# Fitting a nanobody to a mixed surface on an ArsR/SmtB regulator

How does a binder cover greasy side chains without stranding the charges beside them? This largely helical site mixes leucines and a tryptophan with lysines and acids, which need water or a polar partner. It belongs to a metalloregulator ArsR/SmtB family transcription factor from Gammaproteobacteria.

Target sequence: MFDPILLYKALSEQTRLKSLLLMQKQGELCVCDLMEALNLSQPKVSRHLAELRKHGLVLDERRGKWVYYRINPALPAWVKQVLEITLDHNWSLVEHELQIIKGKSCSNEVNK

Starting nanobody (VHH): QVQLQESGGGLVQPGGSLRLSCAASGFISPAYTMNWVRQAPGEGREWVSSIDGIFGDTYYADSVKGRFTIARDNVKNTLYLLMDSLKSDDTAVYYCARTLIFGSRNPEDFTSWGQGTQVTVSS

Structure prediction before any mutation:
Amino acid sequence: MFDPILLYKALSEQTRLKSLLLMQKQGELCVCDLMEALNLSQPKVSRHLAELRKHGLVLDERRGKWVYYRINPALPAWVKQVLEITLDHNWSLVEHELQIIKGKSCSNEVNK
Amino acid sequence: QVQLQESGGGLVQPGGSLRLSCAASGFISPAYTMNWVRQAPGEGREWVSSIDGIFGDTYYADSVKGRFTIARDNVKNTLYLLMDSLKSDDTAVYYCARTLIFGSRNPEDFTSWGQGTQVTVSS
């Protein structure tokens, strides 16, 4: 059972919220994509991703020297729906960042 | 909760044309990519075409490039698939569906499936 207080506390921070929205739209992203899109340092991005991972909102996977993050597919349906509704109504919050990721990134081979 | 409904299928001869429509019961935000998927009898679902809501980019399966055109009317909340130069291989039930995942061609990522419309290409 996922705690709703935990969910909304995790979402109430701009870097974590934007990272989740970007992962939803892209499926998965590496730390370098998030650094570039959000214009933040690796320690700042990694700290927020670790918080999301700690609460089970995201999963990570190392592929070579890079770590990839995605929304945890095992989340309860209502949690996934909160994230979907948030993106559905607030996609403009990350429109600029989506443009950056679409045009280039360490994951650019996925987006030909 | 948005409902999708396909129409415009039918029987056509090889080389013929059809226009499929997918009417949405309400507004579909730009966050969604809209998709056409087809399923021939006894076969799995095959992704056909997509149009992205934010950037407007269109994508096509290799099997339909140059023959099919996806288009979207945001005022009418309607998705179209214009099919030209139809072949017997295009015979299938055609579905529309949506996804939040940019660039996905995997029907397992798609939601809000319509009921489908039959396209039959036969002489």

All structures and binding effects here are computed, not measured. Numbering is sequential along each chain, rather than by an antibody scheme. Swaps always refer to the binder, and each variant is built on and compared with the incumbent, the best design so far.

## The binding loops and the target's helices

Is binding impaired by P30I/L100K? In CDR1, P30 rests on target W91. In CDR3, L100 lies against target E84 and L87, and its backbone hydrogen-bonds to target K25.

Result: Yes, severely, in the prediction. No reliable pose emerges, so contacts cannot show which swap is responsible.

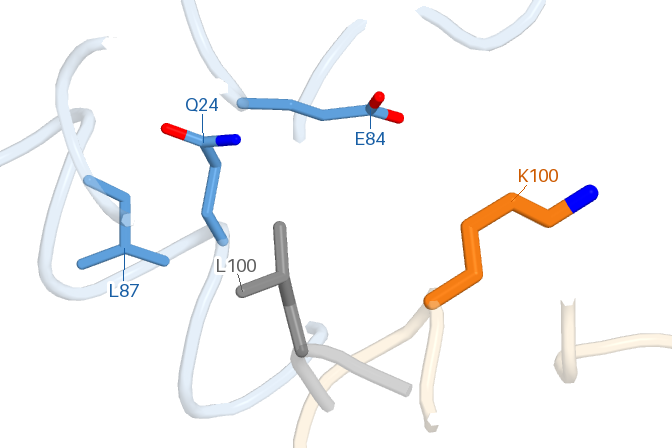
L100K laid onto the earlier pose near target Q24, E84 and L87, with the old side chain gray, the new one orange and target residues blue. Each close-up shows one of several predicted models, with close polar atoms joined by dashes; some don't hold up in repeat predictions, and the text doesn't count them.

Judge the S29R/F55Y/F102Q variant: does binding drop? Binder S29 hydrogen-bonds to target D88, and F55 in CDR2 covers target L98, Q99 and K102. Binder F102 meets target K25 and K102, pairing backbones with K25.

Result: Yes, predicted binding drops steeply, and the binder cannot be confidently placed. Three interface residues change together, leaving the cause open.

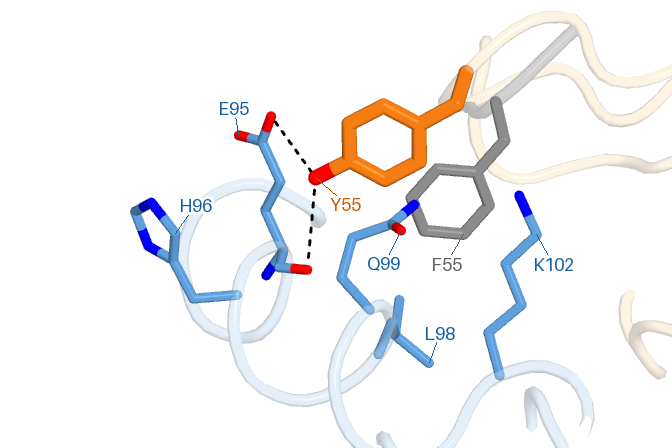
F55Y with target E95, H96, L98, Q99 and K102.

Should I prioritize G103R when choosing binders to make? This CDR3 glycine has no lasting target contact.

Result: Yes; predicted binding rises, and this becomes the incumbent. The arginine grazes target S105 and N108. Its reach may help, though such light contacts explain little.

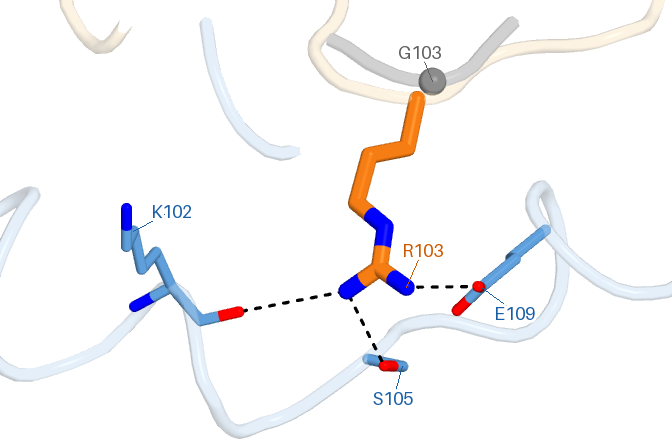
G103R with target K102, S105 and E109.

Suppose L100E/S104R is introduced. What happens to binding? Binder L100 leans on target E84 and L87, while S104, also in CDR3, has no steady partner.

Result: It is predicted to weaken greatly, with no dependable pose. A glutamate near target E84 could be repelled, but its effect is not isolated.

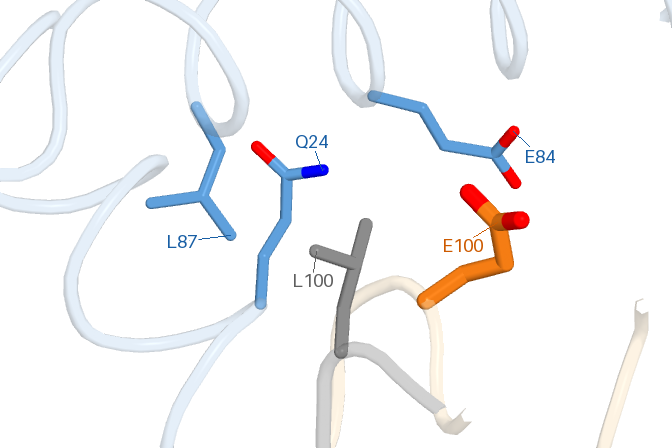
L100E laid onto the earlier pose near target Q24, E84 and L87.

Is binding impaired by F55Y/D109F? Binder F55 covers target L98, Q99 and K102; D109 in CDR3 makes no stable contact.

Result: Yes, modelled binding is impaired. The tyrosine keeps that packing and adds hydrogen bonds to target Q26 and the L98 backbone. Binder I54 gains contact with target K25, while binder F109 stays unengaged. These contacts do not explain the loss.

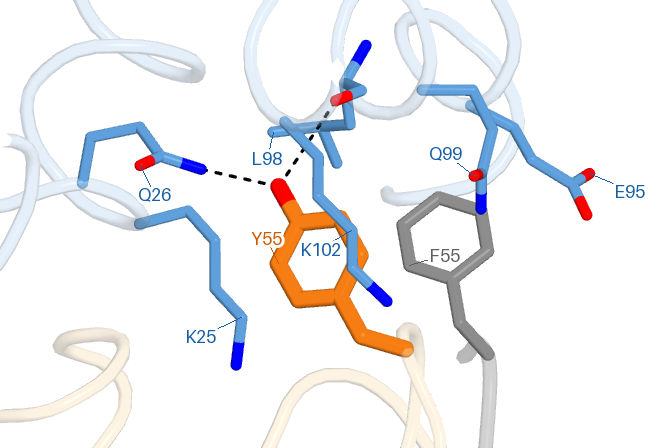
F55Y with target K25, Q26, E95, L98, Q99 and K102.

Judge P30K/R103G/D109Y: does binding drop? Binder P30 sits on target W91, binder R103 brushes target S105 and N108, and binder D109 is unpartnered.

Result: Yes, computed binding drops. The lysine still meets target W91 and the tyrosine skims target R70, but the glycine holds nothing. Undoing the favorable G103R swap plausibly contributes.

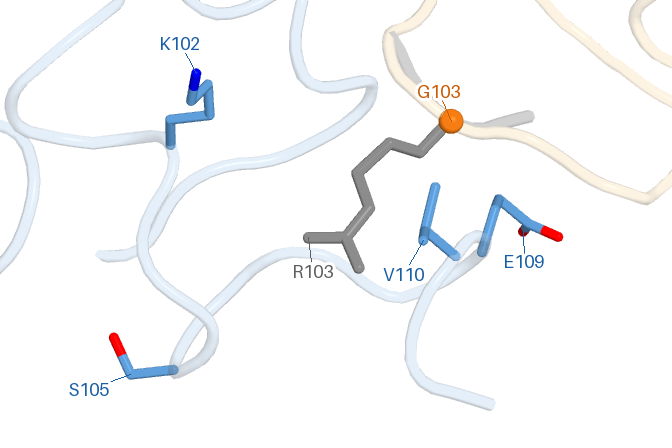
R103G with target K102, S105, E109 and V110.

Should I prioritize A31E/D57K/R103H? In CDR1, A31 touches target W91 and bonds through its backbone to target K25. In CDR2, D57 forms a salt bridge with target K102. Binder R103 grazes target S105 and N108.

Result: No; predicted binding falls sharply, without a trustworthy pose. Setting a lysine opposite target K102 and crowding the alanine's space are both possible causes.

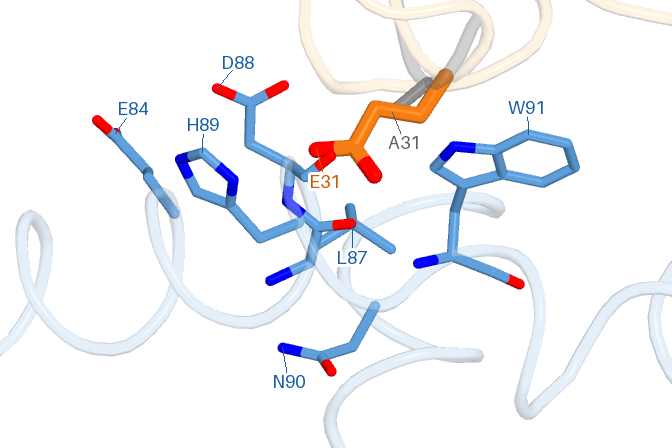
A31E laid onto the earlier pose near target E84, L87, D88, H89, N90 and W91.

## CDR3 and the surroundings of target K25

Suppose I101L/R105K is introduced into CDR3. What happens? Binder I101 lies against target G27, and binder R105 has no steady contact.

Result: Binding is expected to improve, and both swaps join G103R in the incumbent. The leucine lightly spans target Q24 through G27, while the lysine packs against and hydrogen-bonds to target N111. Either that bond or leucine's different branching could account for the gain.

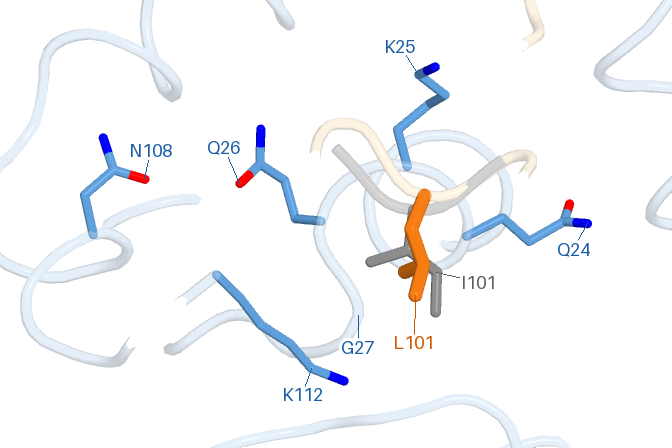
I101L with target Q24, K25, Q26, G27, N108 and K112.

Is binding impaired by Y32K/F102I/K105T? Y32 in CDR1 brushes target D88, binder F102 contacts target K25 and K102, and binder K105 bonds to target N111.

Result: Yes, predicted binding suffers, although the new lysine forms salt bridges with target E84 and D88. The isoleucine loses target K102, the threonine loses target N111, and binder S29 trades a hydrogen bond to target D88 for packing. These losses apparently outweigh the new charge pairs.

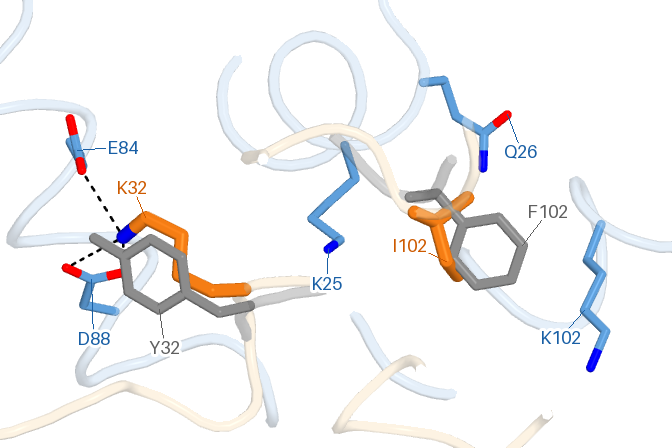
F102I and Y32K with target K25, Q26, E84, D88 and K102.

Judge L101I/R103G/T111S: does binding drop? Binder L101 skims target Q24 through G27, binder R103 now rests against target K112, and T111 in CDR3 is unengaged.

Result: Yes, modelled binding drops heavily. The isoleucine reaches only target Q24 and K25, the glycine gives up target K112, and the serine finds no partner. Reduced CDR3 coverage is a likely cause, and a regained salt bridge between binder D52 and target K25 does not compensate.

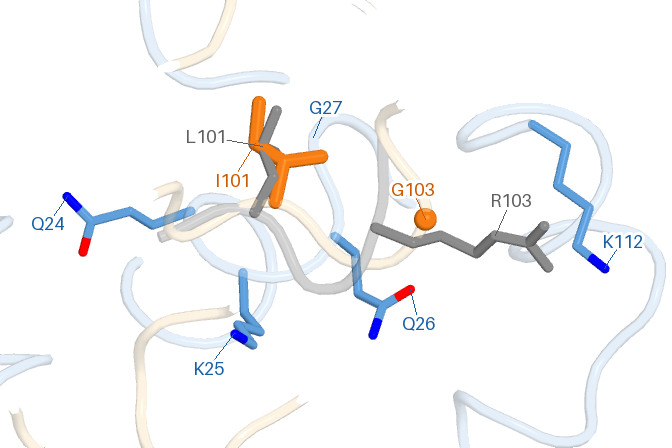
L101I and R103G with target Q24, K25, Q26, G27 and K112.

Should I prioritize L100K/D109E? Binder L100 presses on target E84 and L87, whereas binder D109 has no regular contact.

Result: No; predicted binding falls. The lysine keeps the backbone bond to target K25 but loses leucine's packing, suggesting a spot suited to a nonpolar side chain despite the nearby acid. Binder S29 also loses a hydrogen bond to target D88, and the glutamate merely grazes target V110.

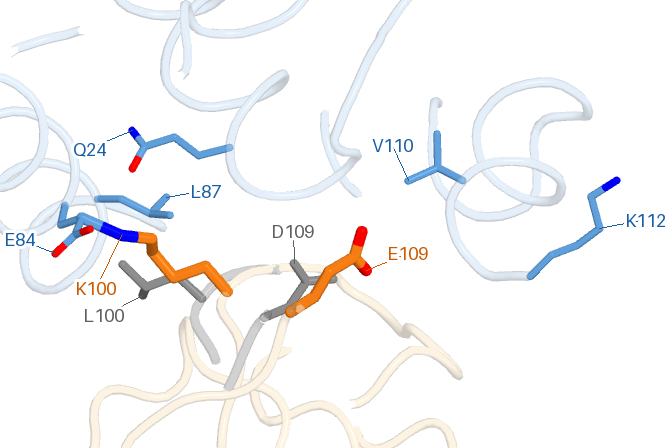
L100K and D109E with target Q24, E84, L87, V110 and K112.

Suppose P30K/F102M/R103G is introduced. What happens? The proline contacts target W91, the phenylalanine target K25 and K102, and the arginine target K112.

Result: Binding is predicted to weaken. Contacts with target W91 and K25 survive, but the methionine misses target K102 and the glycine misses K112. Either CDR3 loss could matter.

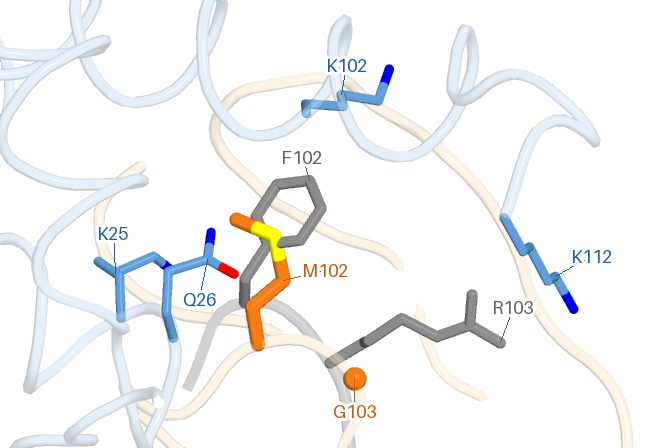
F102M and R103G with target K25, Q26, K102 and K112.

## Around target W91 and across to G27

Is binding impaired by P30F alone? The binder's proline sits against target W91.

Result: Yes, computed binding is impaired. The phenylalanine scarcely reaches W91, and the pose shifts. Despite new contacts elsewhere, binder A31 leaves target W91 and binder S29 loses a hydrogen bond to target D88. The rigid ring seems to fit poorly here.

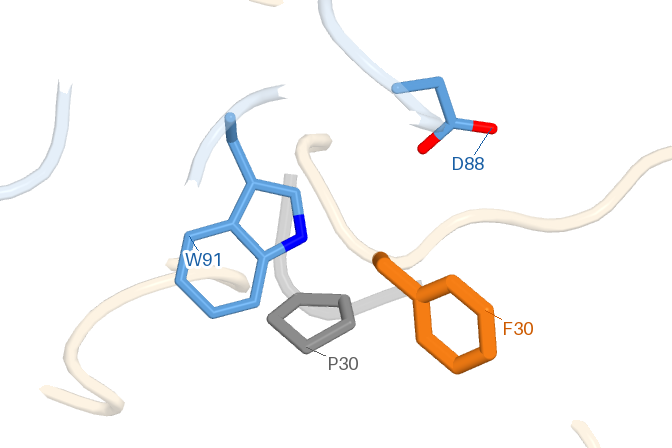
P30F with target D88 and W91.

Judge L101Y/F102W: does binding drop? Binder L101 lightly touches target Q24 through G27, and binder F102 lies on target K25 and K102.

Result: Yes, it drops in the model. The tyrosine settles against target Q26 and G27, while the tryptophan keeps the old contacts and adds target Q26 and L98. The extra bulk may strain the loop, but the contacts reveal no clear cause.

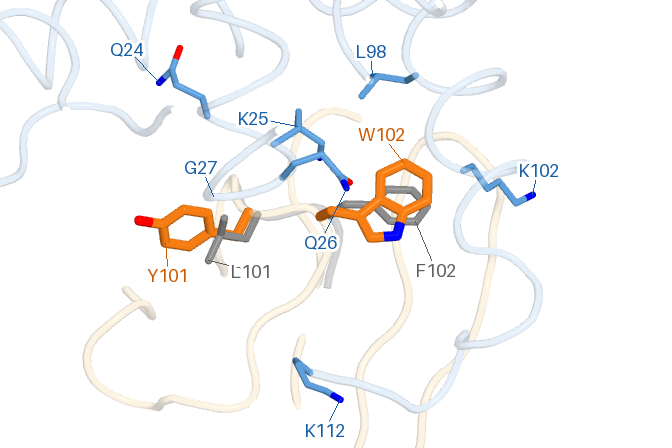
F102W and L101Y with target Q24, K25, Q26, G27, L98, K102 and K112.

Should I prioritize A31E/Y32H? Binder A31 nestles against target D88 and W91, its backbone bonded to target K25. Binder Y32 just reaches target D88.

Result: No; predicted binding falls a long way, and no convincing pose remains. Both variants carrying A31E behave this way, which suggests, without isolating it, that a larger, acidic residue is unwelcome beside target D88.

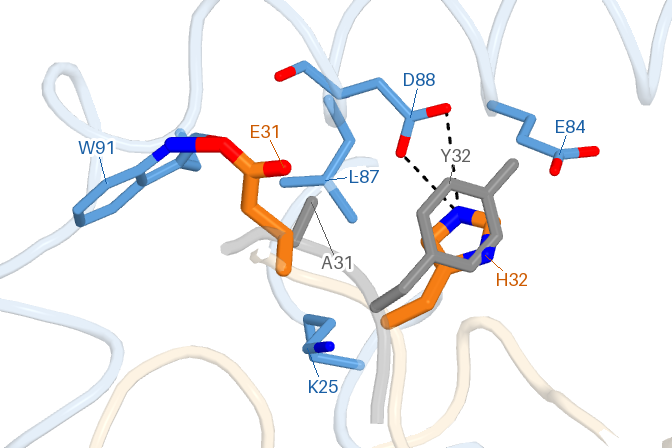
A31E and Y32H with target K25, E84, L87, D88 and W91.

Suppose F27K/P30K/D52E is introduced. What happens? Binder P30 contacts target W91. In the incumbent, neither F27 in CDR1 nor D52 in CDR2 holds a steady contact.

Result: Binding is expected to improve, and this variant becomes the incumbent. Binder K27 stays unengaged, binder K30 retains target W91, and the glutamate forms a salt bridge with target K25. Binder F102 gains target L98 and I101. Glutamate's extra reach may help, but no swap can be credited alone.

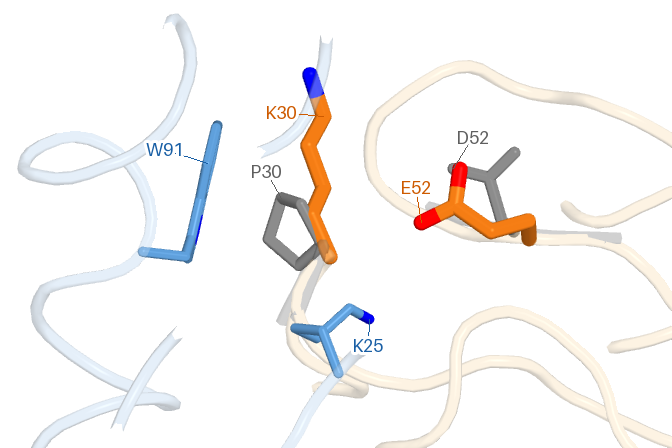
P30K and D52E with target K25 and W91.

Is binding impaired by D57L/L101I? Binder D57 pairs with target K102, and binder L101 skirts target Q24 through G27.

Result: Yes, the predicted loss is large. The new leucine only brushes target K102, and the isoleucine loses target Q26 and G27. Binder E52, F55 and F102 also release target K25, E95 and L98, respectively. Both broken salt bridges and poorer loop fit may contribute.

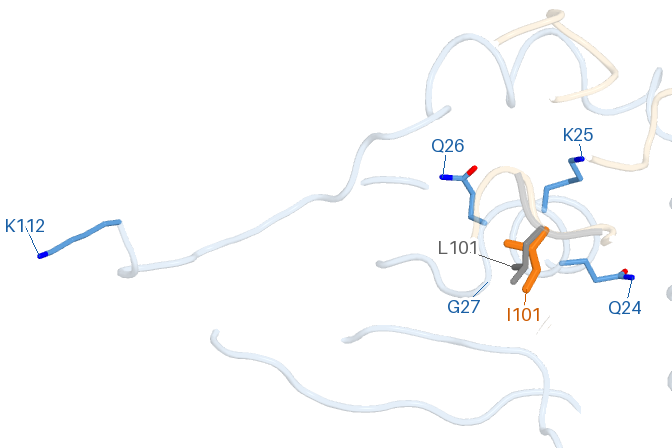
L101I with target Q24, K25, Q26, G27 and K112.

Judge L101D: does binding drop? The binder's leucine makes only glancing contact with target Q24 through G27.

Result: Yes, predicted binding plunges. The aspartate grazes the same residues, but binder F55 loses target E95, and binder F102 loses target L98 and I101. Leucine may therefore help position the aromatic side chains, and partly burying a charge may add a cost.

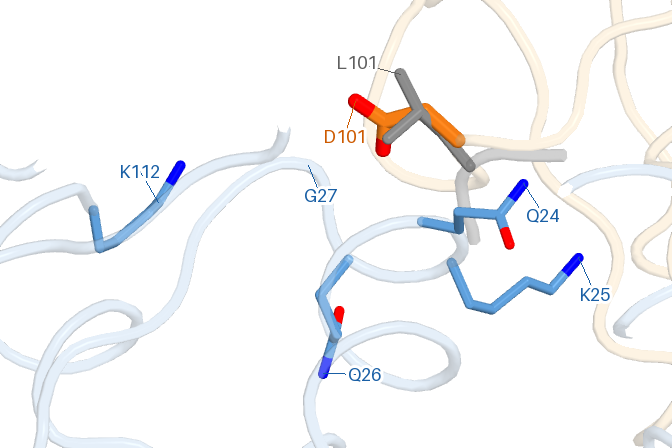
L101D with target Q24, K25, Q26, G27 and K112.

## The whole interface

The best design carries F27K/P30K/D52E/I101L/G103R/R105K. Its interface is confidently modelled, and it is predicted to bind far better than the start.

Final sequence: QVQLQESGGGLVQPGGSLRLSCAASGKISKAYTMNWVRQAPGEGREWVSSIEGIFGDTYYADSVKGRFTIARDNVKNTLYLLMDSLKSDDTAVYYCARTLLFRSKNPEDFTSWGQGTQVTVSS

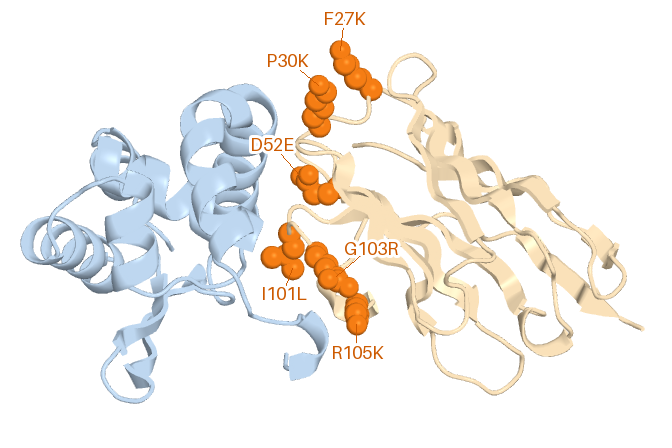
The final complex, with the target pale blue, the binder pale orange and side chains that differ from the start as orange spheres.

What does this target want? The predictions favor nonpolar packing flanked by charge pairs. Binder F55 and F102 cover the region around target L98 and K102, and binder L100 covers target E84 and L87. Binder acids E52 and D57 meet target K25 and K102, while the binder backbone at 31, 100 and 102 also holds target K25.

In CDR1, they favor serine at 29 bonding to target D88, with a small alanine at 31 and proline or lysine at 30 against target W91. In CDR3, they favor leucine at 101 and arginine at 103, despite modest contacts; lysine at 105 is supported only in combination.

They disfavor phenylalanine at binder position 30 and aspartate at 101. Combined swaps also argue against charge at 31 or 100, isoleucine at 101, removing the acid at 57, and replacing F55 or F102. Added hydrogen bonds, salt bridges or bulk do not by themselves ensure better predicted binding.